Designing a nanobody against an Mrr domain protein

The surface this nanobody covers combines a patch of aromatic and aliphatic side chains, an exposed strand edge and several charged residues. It belongs to a type IV restriction endonuclease Mrr domain-containing protein from Cyanophyceae.

Target sequence: MYFPSELSLKKFLFVFFKVHGYEAATEVLLKGGGKADLITSAYIIECKKVLTRSHLFEAAGQLTTYLKARPDKLLVIAGLTPVSGMYDAKQAAQRLENVGYSVWFIDELEIFKSFYKRWYELF

Starting nanobody: EVQLAESGGGLVEPGGSLRLSCAASGRILPLLNAGWGRQAPGKQRELVATIDPDGDTKYVDSVKGRFTISRDNAKNTVYLQMNSLKPEDTAVYYCNAKAYYSTSRSVESWGQGTQVTVSS

Predicted starting complex, target first:
């Protein structure tokens, strides 16, 4: 699974939700002063092209104000599994999940891998 | 946590129809695999219909052609249309959802159940 940019990964996820009949919006200014990469009825999503340890903590920082302010939303950090430093990234992801974030390594989830085949055919 | 609430059960004559609904609430993940199980008196619960987010469905042989599972992701609702009901379909019907919170965590949830009774 390959994306040339963070923007292309964000578009992939946006189209995923729209194709499956979910409401979704990008670049949404949220109550509390942040701008979300992607929001759905269930999620506030920050995207990184690759989920290195540093990118995970950066994304968590961007979502921090919503941990208690938005109990109606799952706070998601989404991106590709890094080739280098994967163990450190997975450990950082576990630590973030223990405090209320959800981490999606999208190249490891069958639903996204299956949709990536369709995505490549559409675009 | 996902909370599931079933409705639409009742008493119906053989050959009749019912439509079950399952409303999901709480932190609903759009990636949910969803399904319906049933438990007849004295029997183990069995999963009878499943639907994935792409709309692909699977059924056990005993309900194929009679039951149709569907979903409305915008309403976080799963349906089971039951046609040509038989006395053997008498059971408590449970909504099921399996979701991935993250790559490393998944959750399976069941509702409280709704009674379906098919009798002459």
């Amino acid at each position: 699974m390959y994306f040339p940019s963070e923007l292309s990964l964000k578009k992939f996820l946006f189209v995923f939700f729209k194709v499956h009949g979910y409401e979704a919006a990008t670049e949404v200014l949220l109550k509390g002063g942040g701008k979300a990469d992607l929001i759905t009825s269930a999620y506030i999503i920050e995207c990184k092209k690759v989920l290195t340890r540093s990118h995970l903590f950066e994304a968590a920082g961007q979502l921090t104000t919503y941990l208690k302010a938005r109990p109606d939303k799952l706070l998601v950090i989404a991106g590709l599994t890094p080739v280098s430093g994967m163990y450190d990234a997975k450990q950082a992801a576990q630590r973030l999940e223990n405090v209320g974030y959800s981490v999606w390594f999208i190249d490891e989830l069958e639903i996204f891998k299956s949709f990536y085949k369709r995505w490549y055919e559409l675009f | 946590e996902v909370q599931l609430a079933e409705s639409g059960g009742g008493l119906v004559e053989p050959g009749g129809s019912l439509r079950l609904s399952c409303a999901a609430s709480g932190r609903i993940l759009p990636l949910l695999n969803a399904g319906w199980g049933r438990q007849a008196p004295g029997k183990q619960r069995e999963l009878v219909a499943t639907i994935d987010p792409d709309g692909d469905t699977k059924y056990v042989d005993s309900v194929k052609g009679r039951f149709t599972i569907s979903r409305d992701n915008a309403k976080n609702t799963v349906y089971l249309q039951m046609n040509s009901l038989k006395p053997e379909d008498t059971a408590v019907y449970y909504c099921n959802a399996k979701a991935y919170y993250s790559t490393s965590r998944s959750v399976e949830s069941w509702g409280q159940g709704t009674q379906v009774t098919v009798s002459s």

Numbering runs sequentially along each chain, without an antibody scheme. All structures and effects on binding are a model's estimates, not measurements. Each variant is compared with the parent, the best design up to that point.

At the start, the binder's CDR1 lies across target Phe16, Phe17, Tyr22 and Tyr43. CDR2 meets target His20, Ile111 and Arg118, while CDR3 follows the target strand from Ser102 to Phe105.

The first variant changes Pro53 to Ile in CDR2 and is predicted to bind far more tightly than the parent. Proline packs only against target Ile111, whereas isoleucine also reaches Phe16 and Tyr22. The longer hydrophobic side chain probably fills this patch better. This variant becomes the parent.

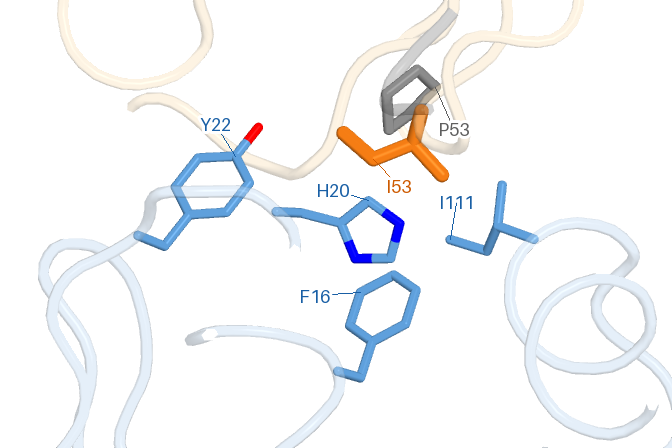
Pro53 to Ile near target Phe16, Tyr22 and Ile111, with the old side chain gray, the new one orange and target residues blue. These views use one predicted model apiece and draw its polar contacts as dashes; some don't hold up in repeat predictions, and the text doesn't count them.

For Pro30 to Val in CDR1, the predicted verdict is greatly reduced binding. Proline only grazes target Tyr43 and Leu74, and the valine variant cannot be placed reliably. Those faint contacts do not explain the loss, though removing proline may alter how this parent's loop folds.

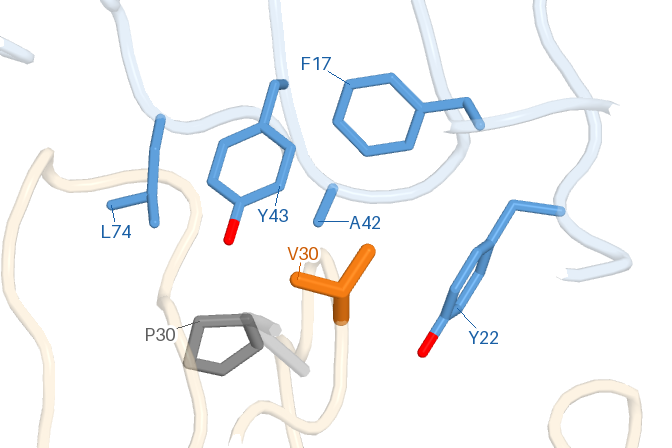
Pro30 to Val, overlaid on the parent's pose, near target Tyr43 and Leu74.

The Ser104 to Thr variant, in CDR3, is likely to bind about as well as the parent. Serine brushes target Gln94 and Glu97, and threonine only Gln94, so the added methyl group seems to find little use. The parent is kept.

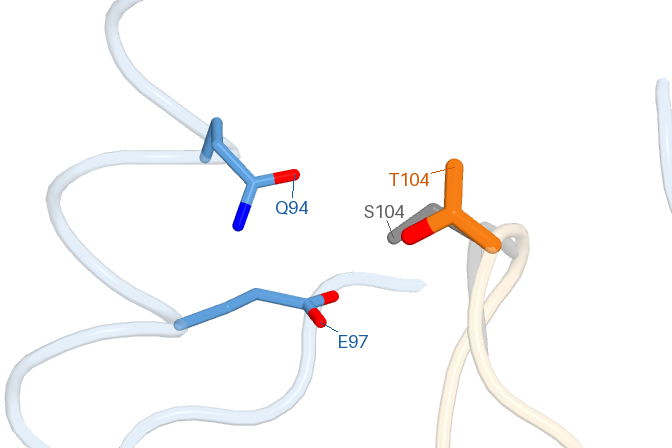
Ser104 to Thr beside target Gln94 and Glu97.

According to the model, combining Ile28 to Val, Pro30 to Lys and Ile53 to Phe severely impairs recognition. Ile28 packs against target Ala42, Asp72, Lys73 and Leu74, but the shorter valine keeps only Leu74. Lys30 meets target Tyr22 and Phe53 adds His20, while binder Thr103 loses a hydrogen bond to target Val103. No single mutation can be blamed.

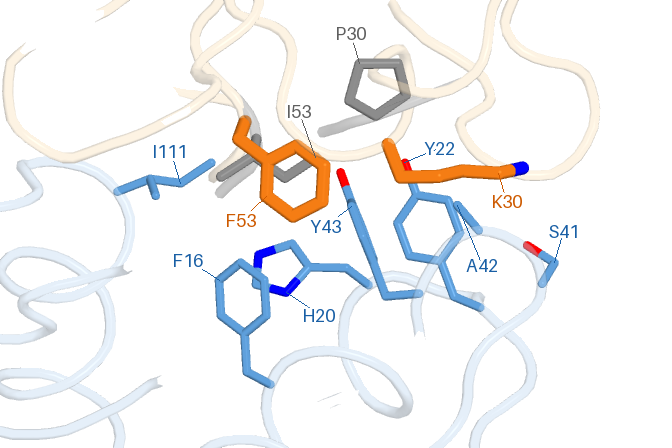
Ile53 to Phe and Pro30 to Lys near target Phe16, His20 and Tyr22.

A variant with Ile28 to Phe, Asn33 to Thr and Ile53 to Ser is expected to bind far less tightly. Neither Phe28 nor Thr33 makes steady contact, and the small, polar Ser53 retains only target Ile111. Binder Leu31 also leaves target Phe16, Phe17 and Tyr22. Lost hydrophobic packing is a plausible shared cause.

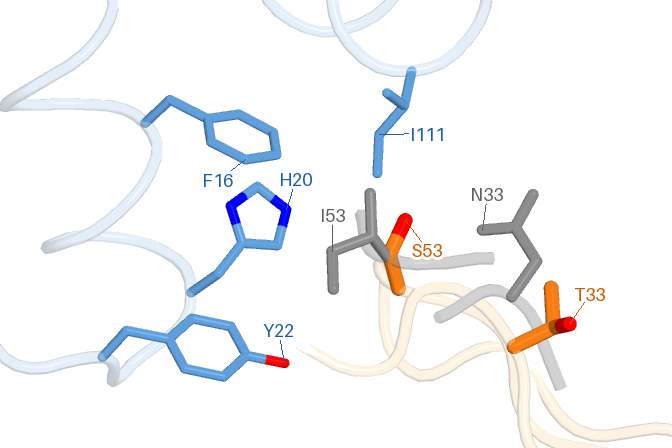
Ile53 to Ser and Asn33 to Thr near target Phe16, Tyr22 and Ile111.

With Leu31 to Trp, the predicted advantage goes to the parent. Leucine nestles among target Phe16, Phe17, Tyr22, Tyr43 and Ile111, whereas tryptophan merely skims Tyr22. Its broad, rigid ring is probably too large for the space.

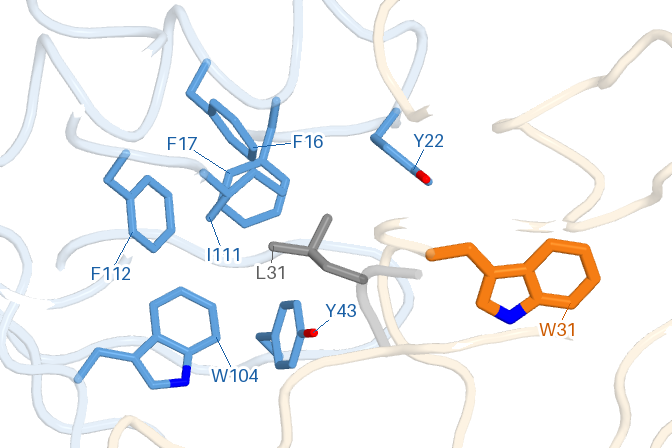
Leu31 to Trp near target Phe16, Phe17, Tyr22 and Tyr43.

Changing binder Ser102 to Arg gives a variant predicted to bind much more weakly. The serine hydrogen-bonds to target Glu97 and packs against the target's own Ser102. With arginine, no dependable binding arrangement emerges. A long side chain may fit poorly here despite its complementary charge.

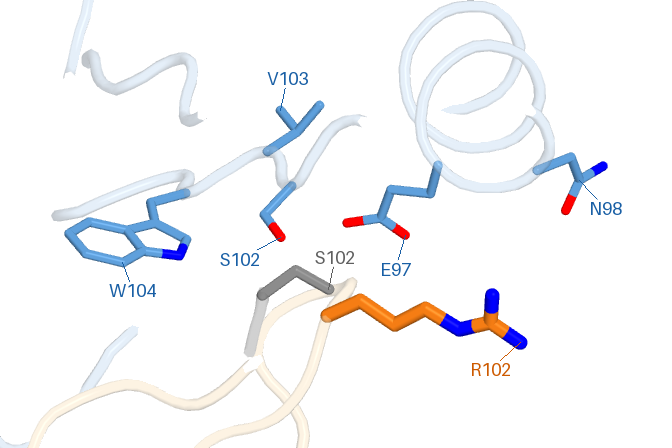
Binder Ser102 to Arg beside target Glu97 and Ser102.

The computed verdict on Thr103 to Ile is sharply reduced binding. Threonine pairs backbone to backbone with target Val103 and also hydrogen-bonds to the backbone of Val103 and Phe105. Isoleucine packs against target Ala93, Glu97 and Phe105, but those bonds vanish and the binder shifts. The hydroxyl probably helps hold CDR3 on the strand.

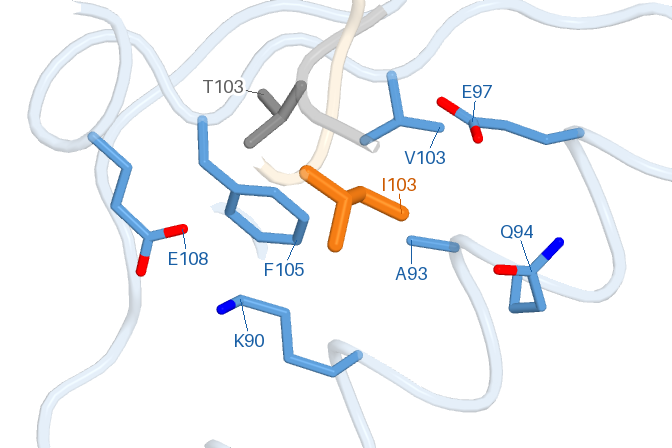
Thr103 to Ile near target Glu97, Val103 and Phe105.

The variant carrying Ile28 to Leu, Leu29 to Arg and Tyr101 to Gly is likely to bind far less avidly. In the parent, Ile28 packs against the target loop around Asp72, Leu29 grazes target Ala42, and Tyr101 makes a backbone hydrogen bond to target Trp104. The variant's placement is too uncertain to show which mutation matters.

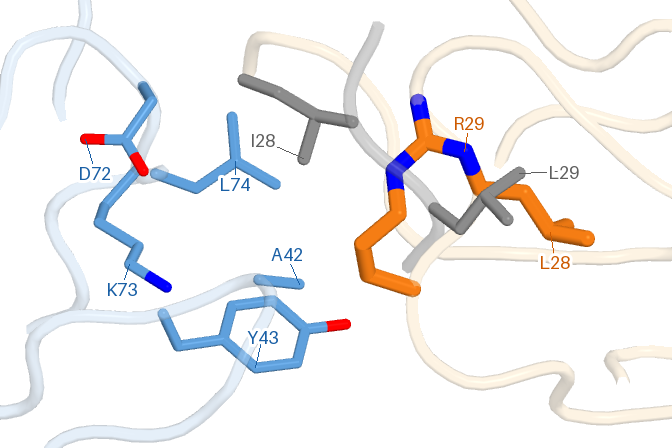
Ile28 to Leu and Leu29 to Arg, overlaid on the parent's pose, near target Ala42, Asp72 and Leu74.

In the model, Ile28 to Asn, Pro30 to Val and Leu32 to Val together probably enhance recognition. Asn28 gives up isoleucine's packing and only brushes target Ser41 and Ala42. Val30, however, packs against target Phe17, Tyr22 and Tyr43, with a backbone hydrogen bond to Tyr43, and Val32 gains target Ile111. Binder Leu31 loses aromatic contacts, suggesting that the loop has rearranged. Since Pro30 to Val alone fares badly, its value appears to depend on its neighbors. All three mutations pass into the new parent.

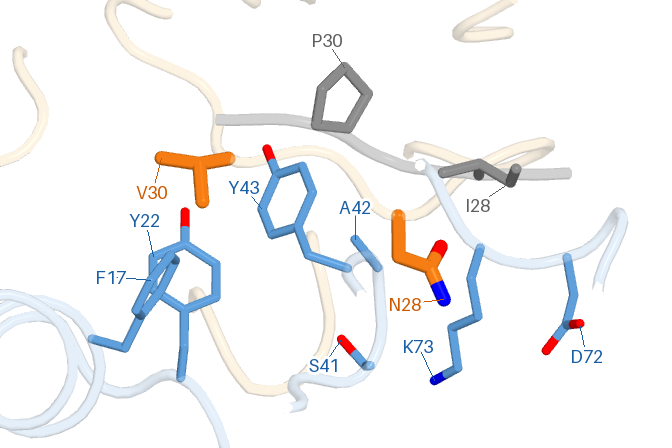
Ile28 to Asn and Pro30 to Val near target Phe17, Tyr22, Ala42 and Tyr43.

The Tyr101 to Ile variant is expected to bind far more tightly than this parent. Both residues pack against target Leu74 and make backbone hydrogen bonds to target Ser102 and Trp104, so local contacts do not explain the gain. Elsewhere, binder Arg27 gains target Ala42 and Asp72; perhaps the smaller isoleucine lets CDR1 settle closer. This variant becomes the parent.

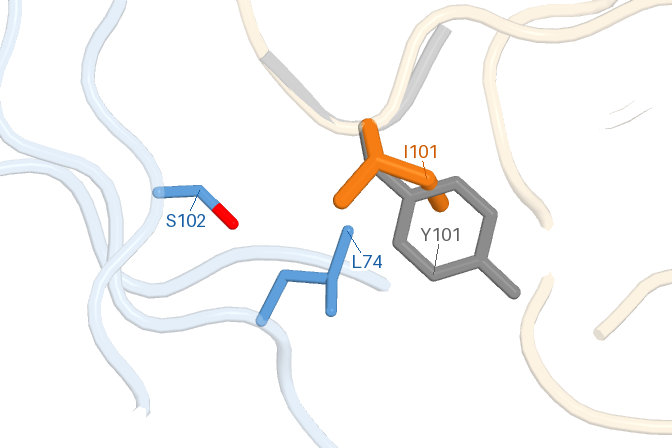
Tyr101 to Ile beside target Leu74 and Ser102.

Tyr100 to Met, in CDR3, produces a predicted tie. Methionine keeps tyrosine's packing against target Leu109 and Ile111, reaches Trp104 and Phe112, and adds a backbone hydrogen bond to Tyr43. Binder Arg71 and Ser104 lose hydrogen bonds, which may offset these gains. Tyr100 stays.

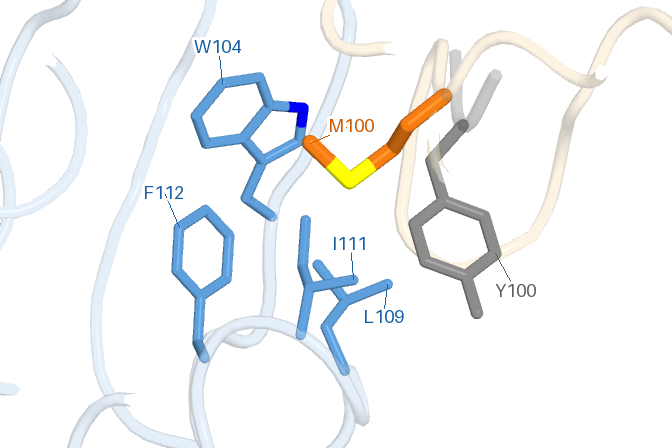
Tyr100 to Met near target Trp104, Leu109, Ile111 and Phe112.

Introducing Asn28 to Asp, Ser104 to Asn and Arg105 to Leu gives much weaker predicted binding. Position 28 trades packing against target Tyr22 for a hydrogen bond to Ser41. Ser104's hydrogen bond and Arg105's salt bridge to target Glu97 both disappear. Losing these partners for the carboxylate may be costly, although the mutations are not tested separately.

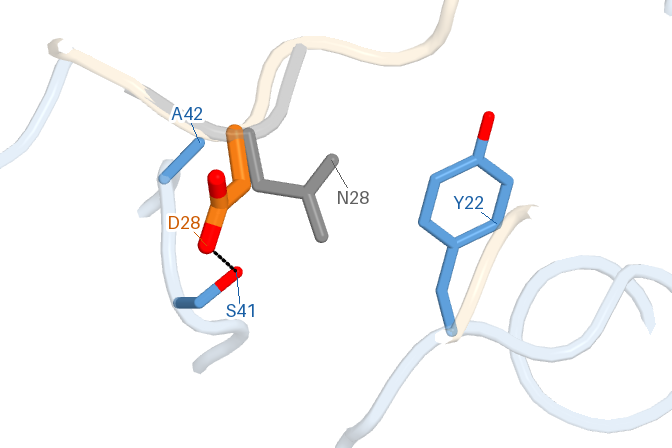
Asn28 to Asp near target Tyr22, Ser41 and Ala42.

For Val30 to Arg, the modelled verdict is greatly reduced binding. Valine sits among target Phe16, Phe17, Tyr22 and Tyr43, while arginine makes only a backbone hydrogen bond to Tyr22. A long, charged side chain seems ill suited to this aromatic pocket.

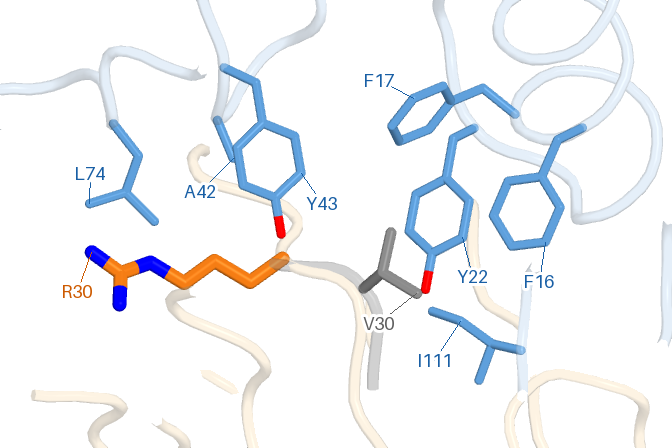
Val30 to Arg near target Phe16, Phe17, Tyr22 and Tyr43.

The variant with Arg27 to Ser, Leu31 to Gly and Ser104 to Phe is likely to bind far less avidly. Arg27 lies along target Ala42 and Asp72 to Leu74, hydrogen-bonding to the Pro71 and Asp72 backbone; serine just grazes Leu74. Gly31 lacks leucine's backbone bond to target Tyr22. Phe104 packs against target Lys90, Ala93, Glu97 and Phe105 but cannot keep serine's bond to Glu97. Any of these changes could contribute.

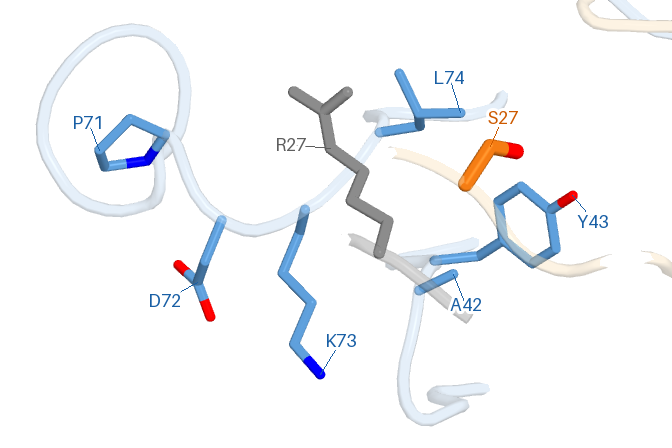
Arg27 to Ser near target Pro71, Asp72, Lys73 and Leu74.

Binder Ser102 to Arg, now made in the current parent, probably impairs recognition severely, according to the model. Arginine forms a salt bridge with target Glu97 in place of serine's hydrogen bond, but packing against target Ser102 is lost, as are binder Arg27's bonds to the target backbone. Both arginine variants suggest that small size matters more here than charge.

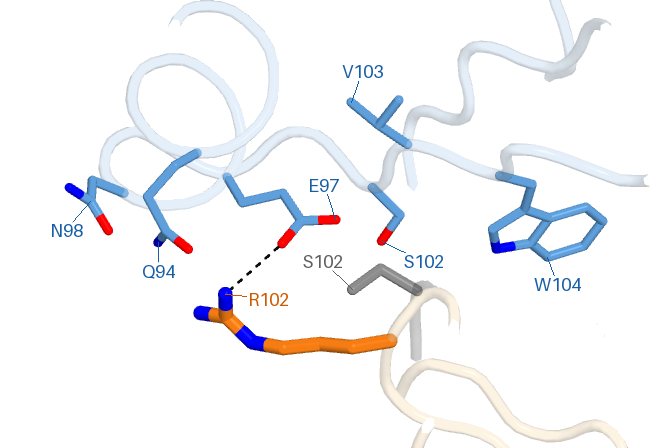
Binder Ser102 to Arg beside target Glu97, Ser102 and Trp104.

The best design overall carries Ile28 to Asn, Pro30 to Val, Leu32 to Val, Pro53 to Ile and Tyr101 to Ile. It is predicted to bind far better than the starting nanobody, with a confidently modelled interface.

Final nanobody: EVQLAESGGGLVEPGGSLRLSCAASGRNLVLVNAGWGRQAPGKQRELVATIDIDGDTKYVDSVKGRFTISRDNAKNTVYLQMNSLKPEDTAVYYCNAKAYISTSRSVESWGQGTQVTVSS

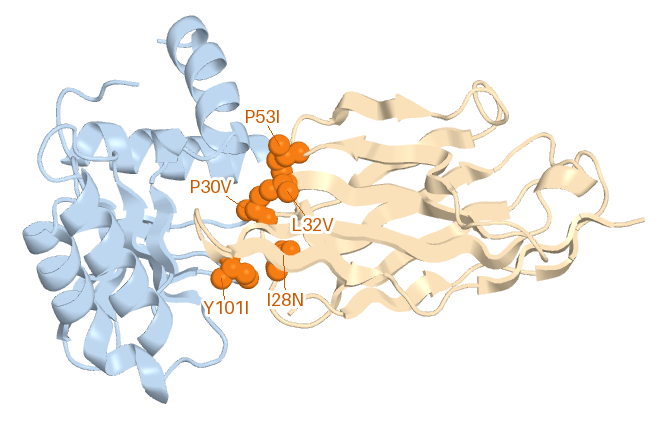
The final complex, with the target pale blue, the binder pale orange and the side chains that differ from the start as orange spheres.

On this target, the predictions favor moderately sized hydrophobic side chains against the nonpolar patch: binder Val30 among the aromatic rings, in company with Asn28 and Val32, then Ile53 by target Ile111 and Ile101 by target Leu74. Position 100 accepts tyrosine or methionine. Along the strand, they favor a small Ser102 and the hydroxyl of Thr103, with binder Ser102, Ser104 and Arg105 engaging target Glu97. At the margins, binder Arg27 bonds to the target's loop backbone, and Asp54, never varied, pairs with target His20 and Arg118. The predictions argue against arginine at 30 or 102, tryptophan at 31, isoleucine at 103, and replacing Pro30 with valine without the accompanying changes in its loop.